Q: The binder covers a stretch of beta strands and adjoining loops on small ribosomal subunit protein uS17 from Carboxydothermus hydrogenoformans.

The target sequence is: MEKKKVQKIKIGRVVSDKMDKTVVVAVEELVSHPLYKKTIRRTKKFKAHDEHNACRTGDIVKIAETRPLSKEKRWRVVEIIERGKVLGEEENLETIEG

The starting minibinder, 87 residues long, is: HRILNPRERRREIRFLRAEIRFELRLLRLLRADMRQDIRMIIELFAAGDYNGSRAVRNIHFANVRQFRLVRAYLRMVRARLREVLAQ

A model of the two together, with the target as the first chain:
């Protein structure tokens, strides 16, 4: 029975996929002013472990906090929620010539 | 124009000071984000990830814009505090 903790899970977009088993994920966090209803947007970057090199730039992924795997890598990709647009692949060349 | 009674004035001062502390913390967080952006832009470029480097550069510009908005708001809060203290 665990208490809910902020920041155990984050959802963001892969912006770099060229490193072996490592992706950079951009996560937008909103900071709301309690009285003025103003929202300030912070976009943070996290290096996340991608064991199988499955993520591609543009993908929307879920990352989970984990033990530090390196100085800057404390996250692991646990799910690809949505594939990013890849021009050739997205056009589905299997069914039509395009 | 809006002169506060003593109870209102103390409440307003307390609120404005708390707001200033909050905004200063937010500016520190955004500055750390901007430093990370610069480091990562350089790192990705050196690794040959030019598209990734450019993507982080765009993120950096967005963080800079947010920093400017918070700073402008902080100036307004400080001006209001000065006004209330002068009552």

What is that surface like?

A: The target's strands mix basic residues such as R42, K45 and K47 with nonpolar V24, V31 and I40. One loop presents K18 and M19, another P34, L35 and Y36. Two binder helices lie across them. Nothing here is measured; both structures and outcomes are computed predictions. Each variant is built on and compared with the incumbent, the best design so far.

Q: What happens with M40E and L44F?

A: In the binder's first helix, M40 rests on target V24 and K45, and L44 on target S16. The variant comes out behind in the prediction, with no reliable placement on the target. Burying a charge against valine or crowding the serine could be responsible.

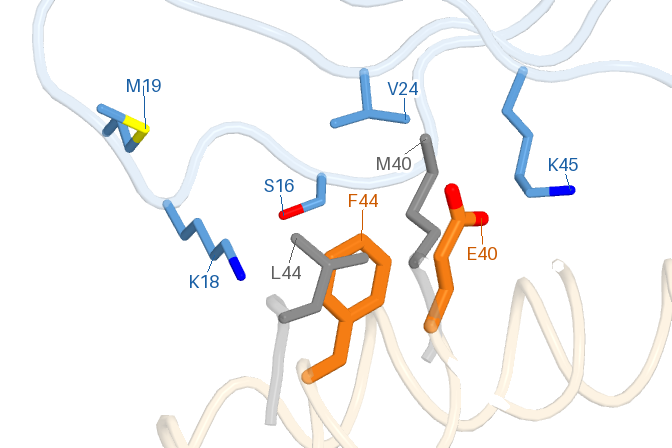
L44F and M40E near target S16, V24 and K45, with old side chains gray, new ones orange and target residues blue. Each close-up shows one of several predicted models, with close polar atoms joined by dashes; a bond that most other predictions lack is treated as absent in the text.

Q: And Q36D with G52D?

A: Binder Q36, in the first helix, hydrogen-bonds to both the backbone and side chain of target K45; G52, in the second, grazes target V15. Predicted affinity decreases sharply, and the binding geometry is uncertain. Aspartate is shorter than glutamine and lacks its amide donor, while at position 52 it may simply not fit.

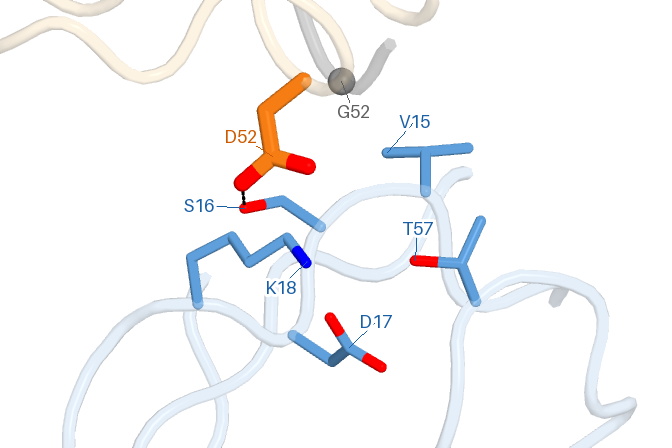
G52D beside target V15, S16, D17 and K18.

Q: How about A47E with V77T?

A: Neither A47, in the first helix, nor V77, in the second, holds a consistent target contact. This variant is strongly favored by the calculation and becomes the incumbent. E47 lies against target M19, and T77 hydrogen-bonds with target Y36, including through backbone. Binder F22 also gains target P34, and L69 gains target I40. Anchoring both target loops plausibly helps, though the credit cannot be divided.

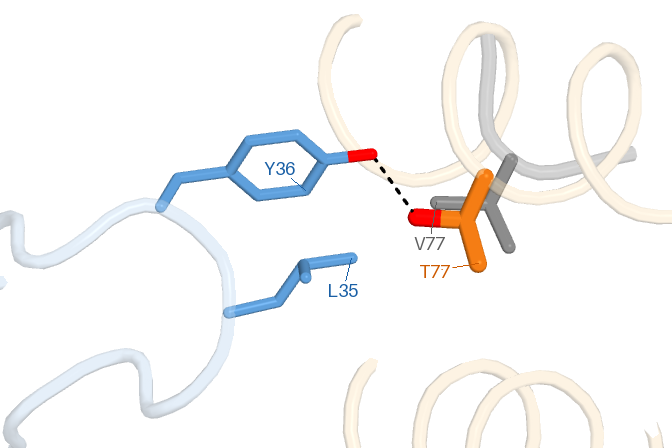
V77T beside target L35 and Y36.

Q: What do D33L and V56I do?

A: Binder D33, in the first helix, forms a salt bridge with target R42, while V56, in the second, brushes target V15. Predicted affinity is lower. L33 sits against target R42 and K44, I56 makes only glancing contacts, and binder L69 leaves target I40. The added nonpolar contact probably fails to repay the lost charge pair.

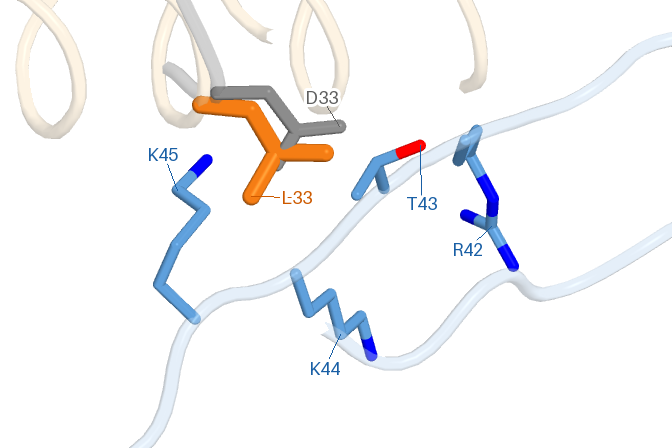
D33L near target R42 and K44.

Q: What about Q36E and V70I?

A: Q36 has its hydrogen bonds to target K45, and second-helix V70 touches target I40. The pair is predicted to diminish binding. E36 only skims that lysine; I70 keeps target I40, though binder L69 loses it. The amide's hydrogen bonds appear more useful here than a complementary charge.

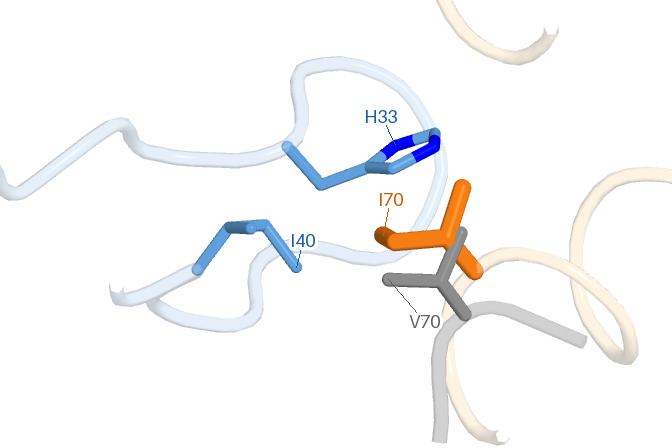
V70I with target H33 and I40.

Q: How do N63Y and Y73I fare?

A: Both are in the second helix, where N63 hydrogen-bonds to the backbone of target T43 and Y73 nestles among target H33, Y36, K38 and I40. The variant comes out far behind in the prediction and has no dependable pose. A bulky ring replacing a small backbone-binding amide could be disruptive, but this pair alone cannot show that.

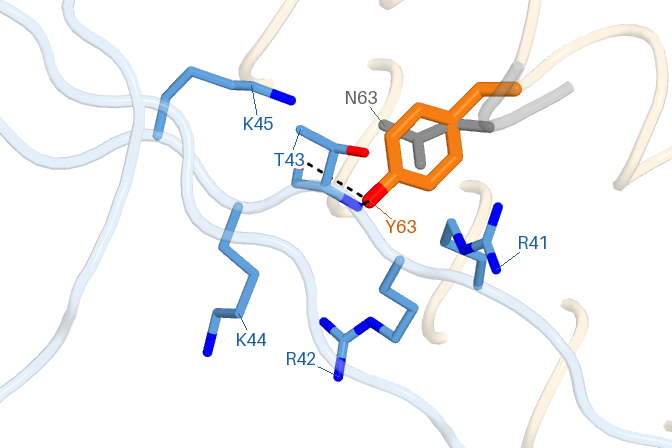
N63Y along the target strand from R41 to K45.

Q: And if Y73I comes with A55I?

A: Second-helix A55 touches target V15, and Y73 has the contacts just described. Predicted affinity is essentially unchanged, so the incumbent stays. I55 keeps target V15, and I73 keeps target H33, Y36 and K38, although binder F22 loses target H33 and P34. Isoleucine seems tolerable at 73, which points to N63Y as the likelier problem before.

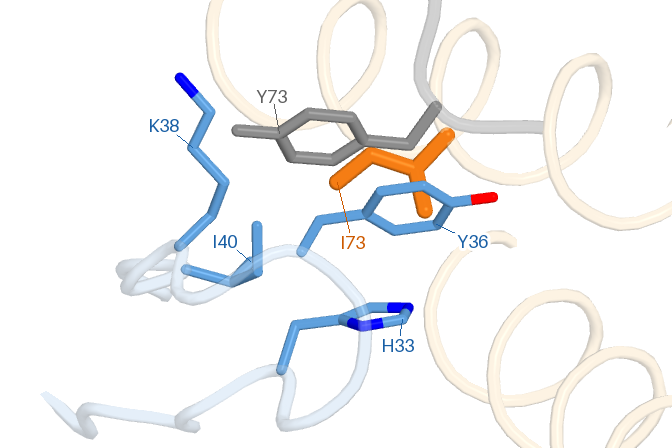
Y73I among target H33, Y36, K38 and I40.

Q: What follows from Q36R and T77I?

A: Q36 hydrogen-bonds to target K45, and T77 to target Y36. The variant is heavily disfavored by the calculation, and its position on the target is unresolved. Arginine would bring positive charge beside a lysine, and isoleucine lacks threonine's hydroxyl, so both polar anchors may suffer.

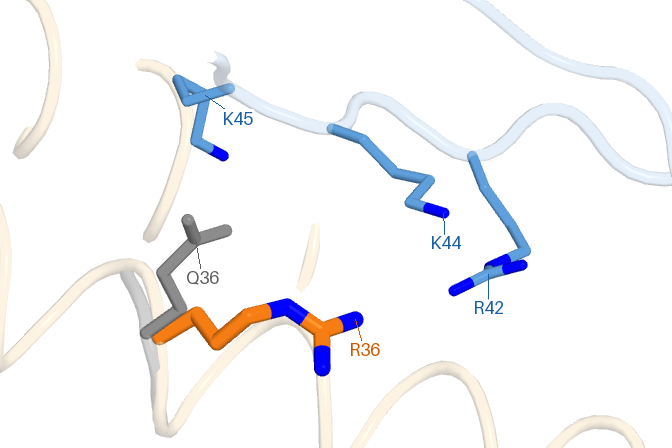
Q36R near target R42, K44 and K45.

Q: What of D37G with M40R?

A: First-helix D37 makes a salt bridge to target K45, and M40 covers target V24 and K45. Predicted affinity is far lower, with no trustworthy pose. Removing an acid while adding a base probably repels this positive patch, and glycine may also loosen the helix.

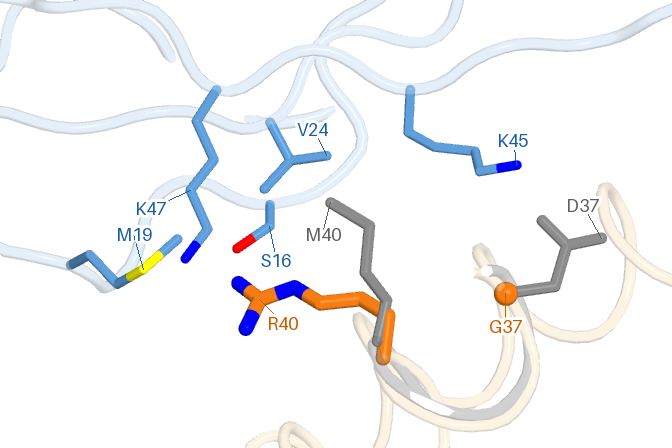
M40R and D37G near target V24, K45 and K47, with the variant laid onto the earlier design's pose.

Q: And F22A together with M40Y?

A: First-helix F22 leans on target V31, H33 and P34, and M40 on target V24 and K45. The prediction puts this variant about level, and it is not kept. A22 has no lasting contact, but Y40 retains methionine's partners and adds target K47, while binder L26 picks up target V31. Gains may be offsetting losses.

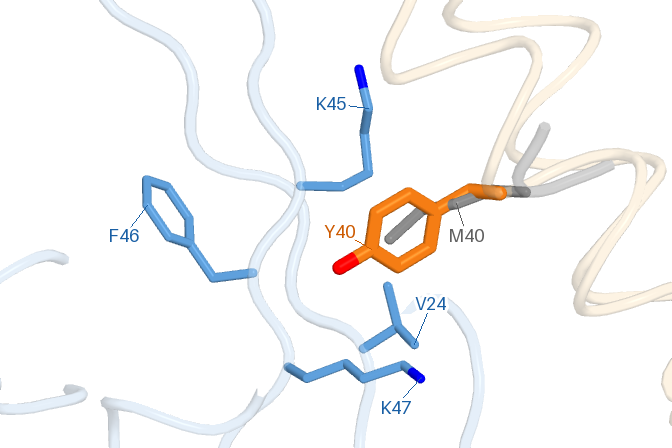
M40Y with target V24, K45 and K47.

Q: How does L44A with I59R compare?

A: L44 touches target S16, and second-helix I59 lies against target T43 and K45. Predicted affinity decreases greatly, and no clear binding arrangement emerges. Alanine would give up packing, while arginine would put a long cation near target K45; either could account for it.

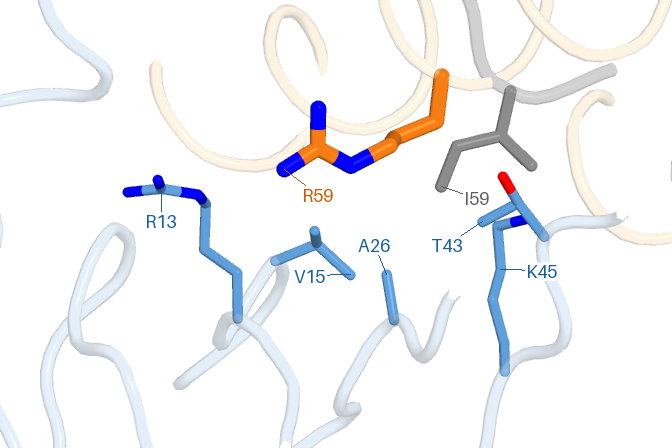
I59R near target R13, T43 and K45.

Q: What happens with L26F and E43W?

A: In the first helix, L26 contacts target I40 and R42. E43 forms a salt bridge with target K47 but sits near the like charge of target E72. The substitutions are predicted to boost binding, and both enter the incumbent. F26 spans target I40, R41 and R42, and W43 lies on target M19 and K47. Binder F22 gains target I40 as L69 loses it. Broad rings probably suit the long hydrocarbon stems of these residues, and removing the acid may relieve repulsion.

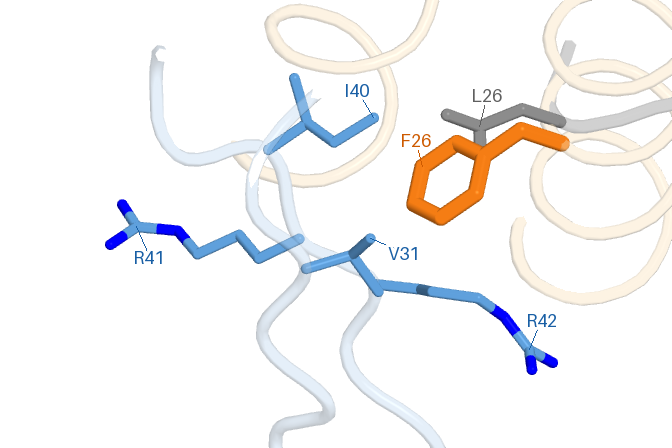
L26F with target V31, I40, R41 and R42.

Q: What about E23Q and D37Q?

A: In the incumbent, first-helix E23 touches and hydrogen-bonds to target H33, while D37 pairs with target K45. The variant falls far behind in the prediction and cannot be placed with confidence. Both substitutions neutralize acids, suggesting that charge matters at one or both sites on this basic target.

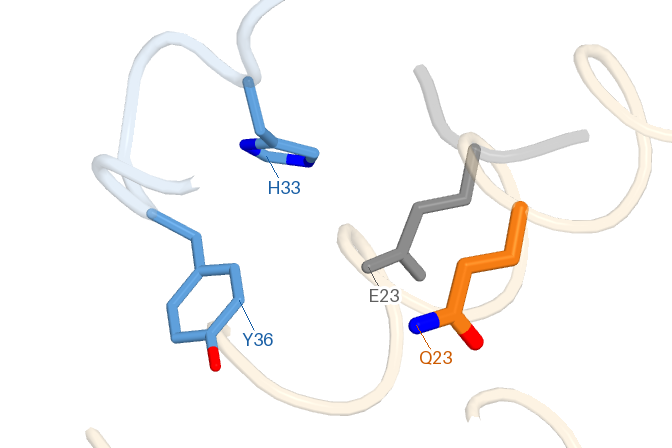
E23Q beside target H33 and Y36.

Q: And E19V with A46N?

A: Both lie in the first helix, where E19 now rests on target P34 and L35 and A46 has no regular target partner. Predicted affinity increases, making this the incumbent. V19 touches the same loop residues, and N46 remains without a stable contact. Valine may suit that nonpolar spot better, but the unchanged contacts do not explain the gain.

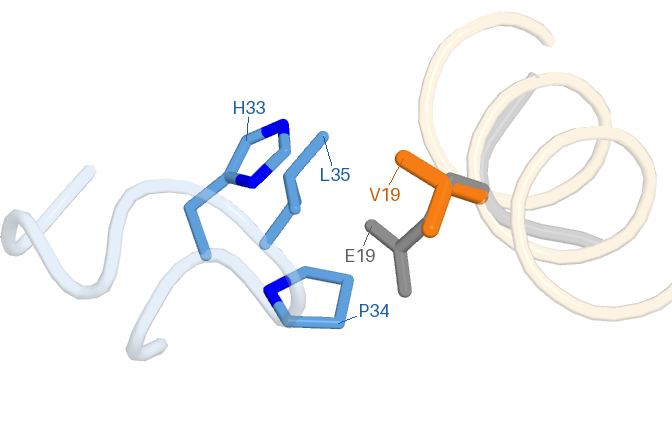
E19V beside target H33, P34 and L35.

Q: What do L44H and E47D do?

A: L44 now contacts target S16 and M19, and E47 shares that methionine. The pair is strongly disfavored by the calculation. H44 merely grazes target S16 and K18, while D47 forms a salt bridge with K18. Both lose target M19, and binder D33 loses its packing against target R42. The new charge pair apparently cannot replace the lost packing.

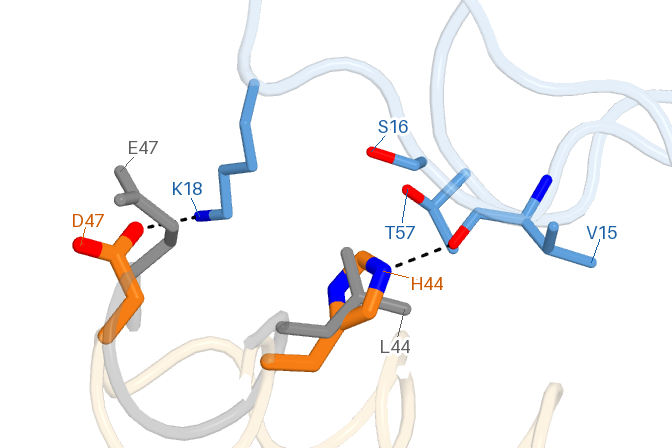
L44H and E47D near target S16 and K18, with the old binder laid onto the new pose.

Q: How about F26L with I59M?

A: F26 covers target V31, I40, R41 and R42, and I59 meets target T43 and K45. Predicted affinity holds about steady, so the incumbent remains. L26 keeps only target I40 and R42, while M59 reaches target V15, A26 and T43, and other contacts shift both ways. Methionine's reach may compensate for the missing ring.

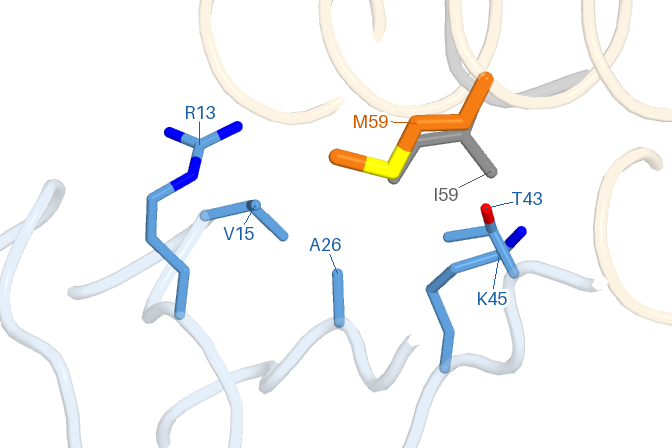
I59M among target V15, A26, T43 and K45.

Q: And F22Y with Y73F?

A: F22 sits on target V31, P34 and I40, and Y73 on target H33, Y36 and I40. The calculation shows no clear preference, and neither substitution is kept. Y22 retains only target P34, F73 adds target K38, and binder V19 and D33 lose some packing. The hydroxyl at 73 looks dispensable, though opposing effects could cancel.

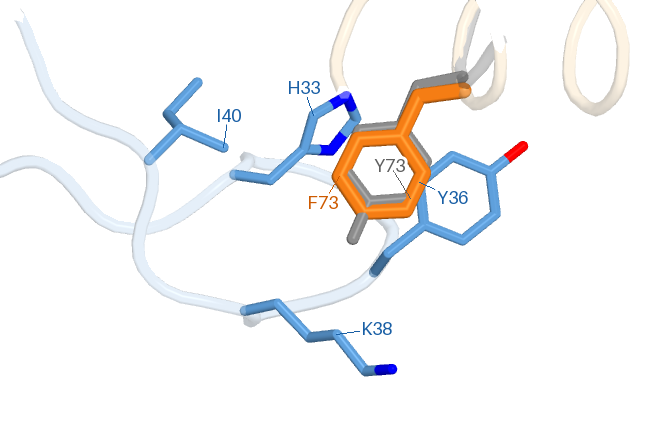
Y73F among target H33, Y36, K38 and I40.

Q: Which design is best overall?

A: The one carrying E19V, L26F, E43W, A46N, A47E and V77T. It comes out far ahead of the start in the prediction, with a confidently modelled interface.

Its sequence is: HRILNPRERRREIRFLRAVIRFELRFLRLLRADMRQDIRMIIWLFNEGDYNGSRAVRNIHFANVRQFRLVRAYLRMTRARLREVLAQ

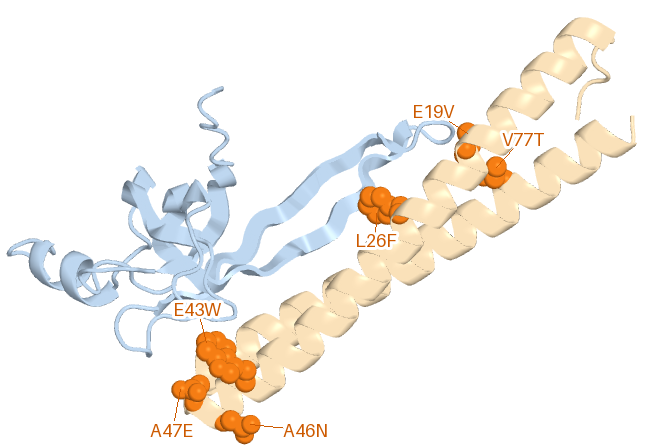
The whole final complex, with the target pale blue, the binder pale orange and side chains that differ from the start as orange spheres.

Q: So what does this target want from a binder?

A: The predictions favor a polar core flanked by packing, although paired substitutions leave each position's role an inference. In the core, acidic binder D33 and D37 pair with target R42 and K45, while the amides of Q36, N63 and Q66 bind the target's strand backbone.

On one side, the favored design has nonpolar V19, F22 and F26 over target V31, P34, L35 and I40, with E23 bonding to target H33 and T77 to target Y36. Position 73 appears to accept tyrosine, phenylalanine or isoleucine. On the other side, binder W43, L44 and E47 gather around target M19. Sizeable uncharged side chains suit positions 40 and 59: methionine or tyrosine at the first, isoleucine or methionine at the second.

The predictions disfavor variants that put charge at binder positions 36, 40, 52 or 59, remove the acids at 23, 33 or 37, replace L44, or trade N63 or T77 for something larger and less polar. An added acid is no sure gain, even on this basic surface, when it costs hydrogen bonds or packing.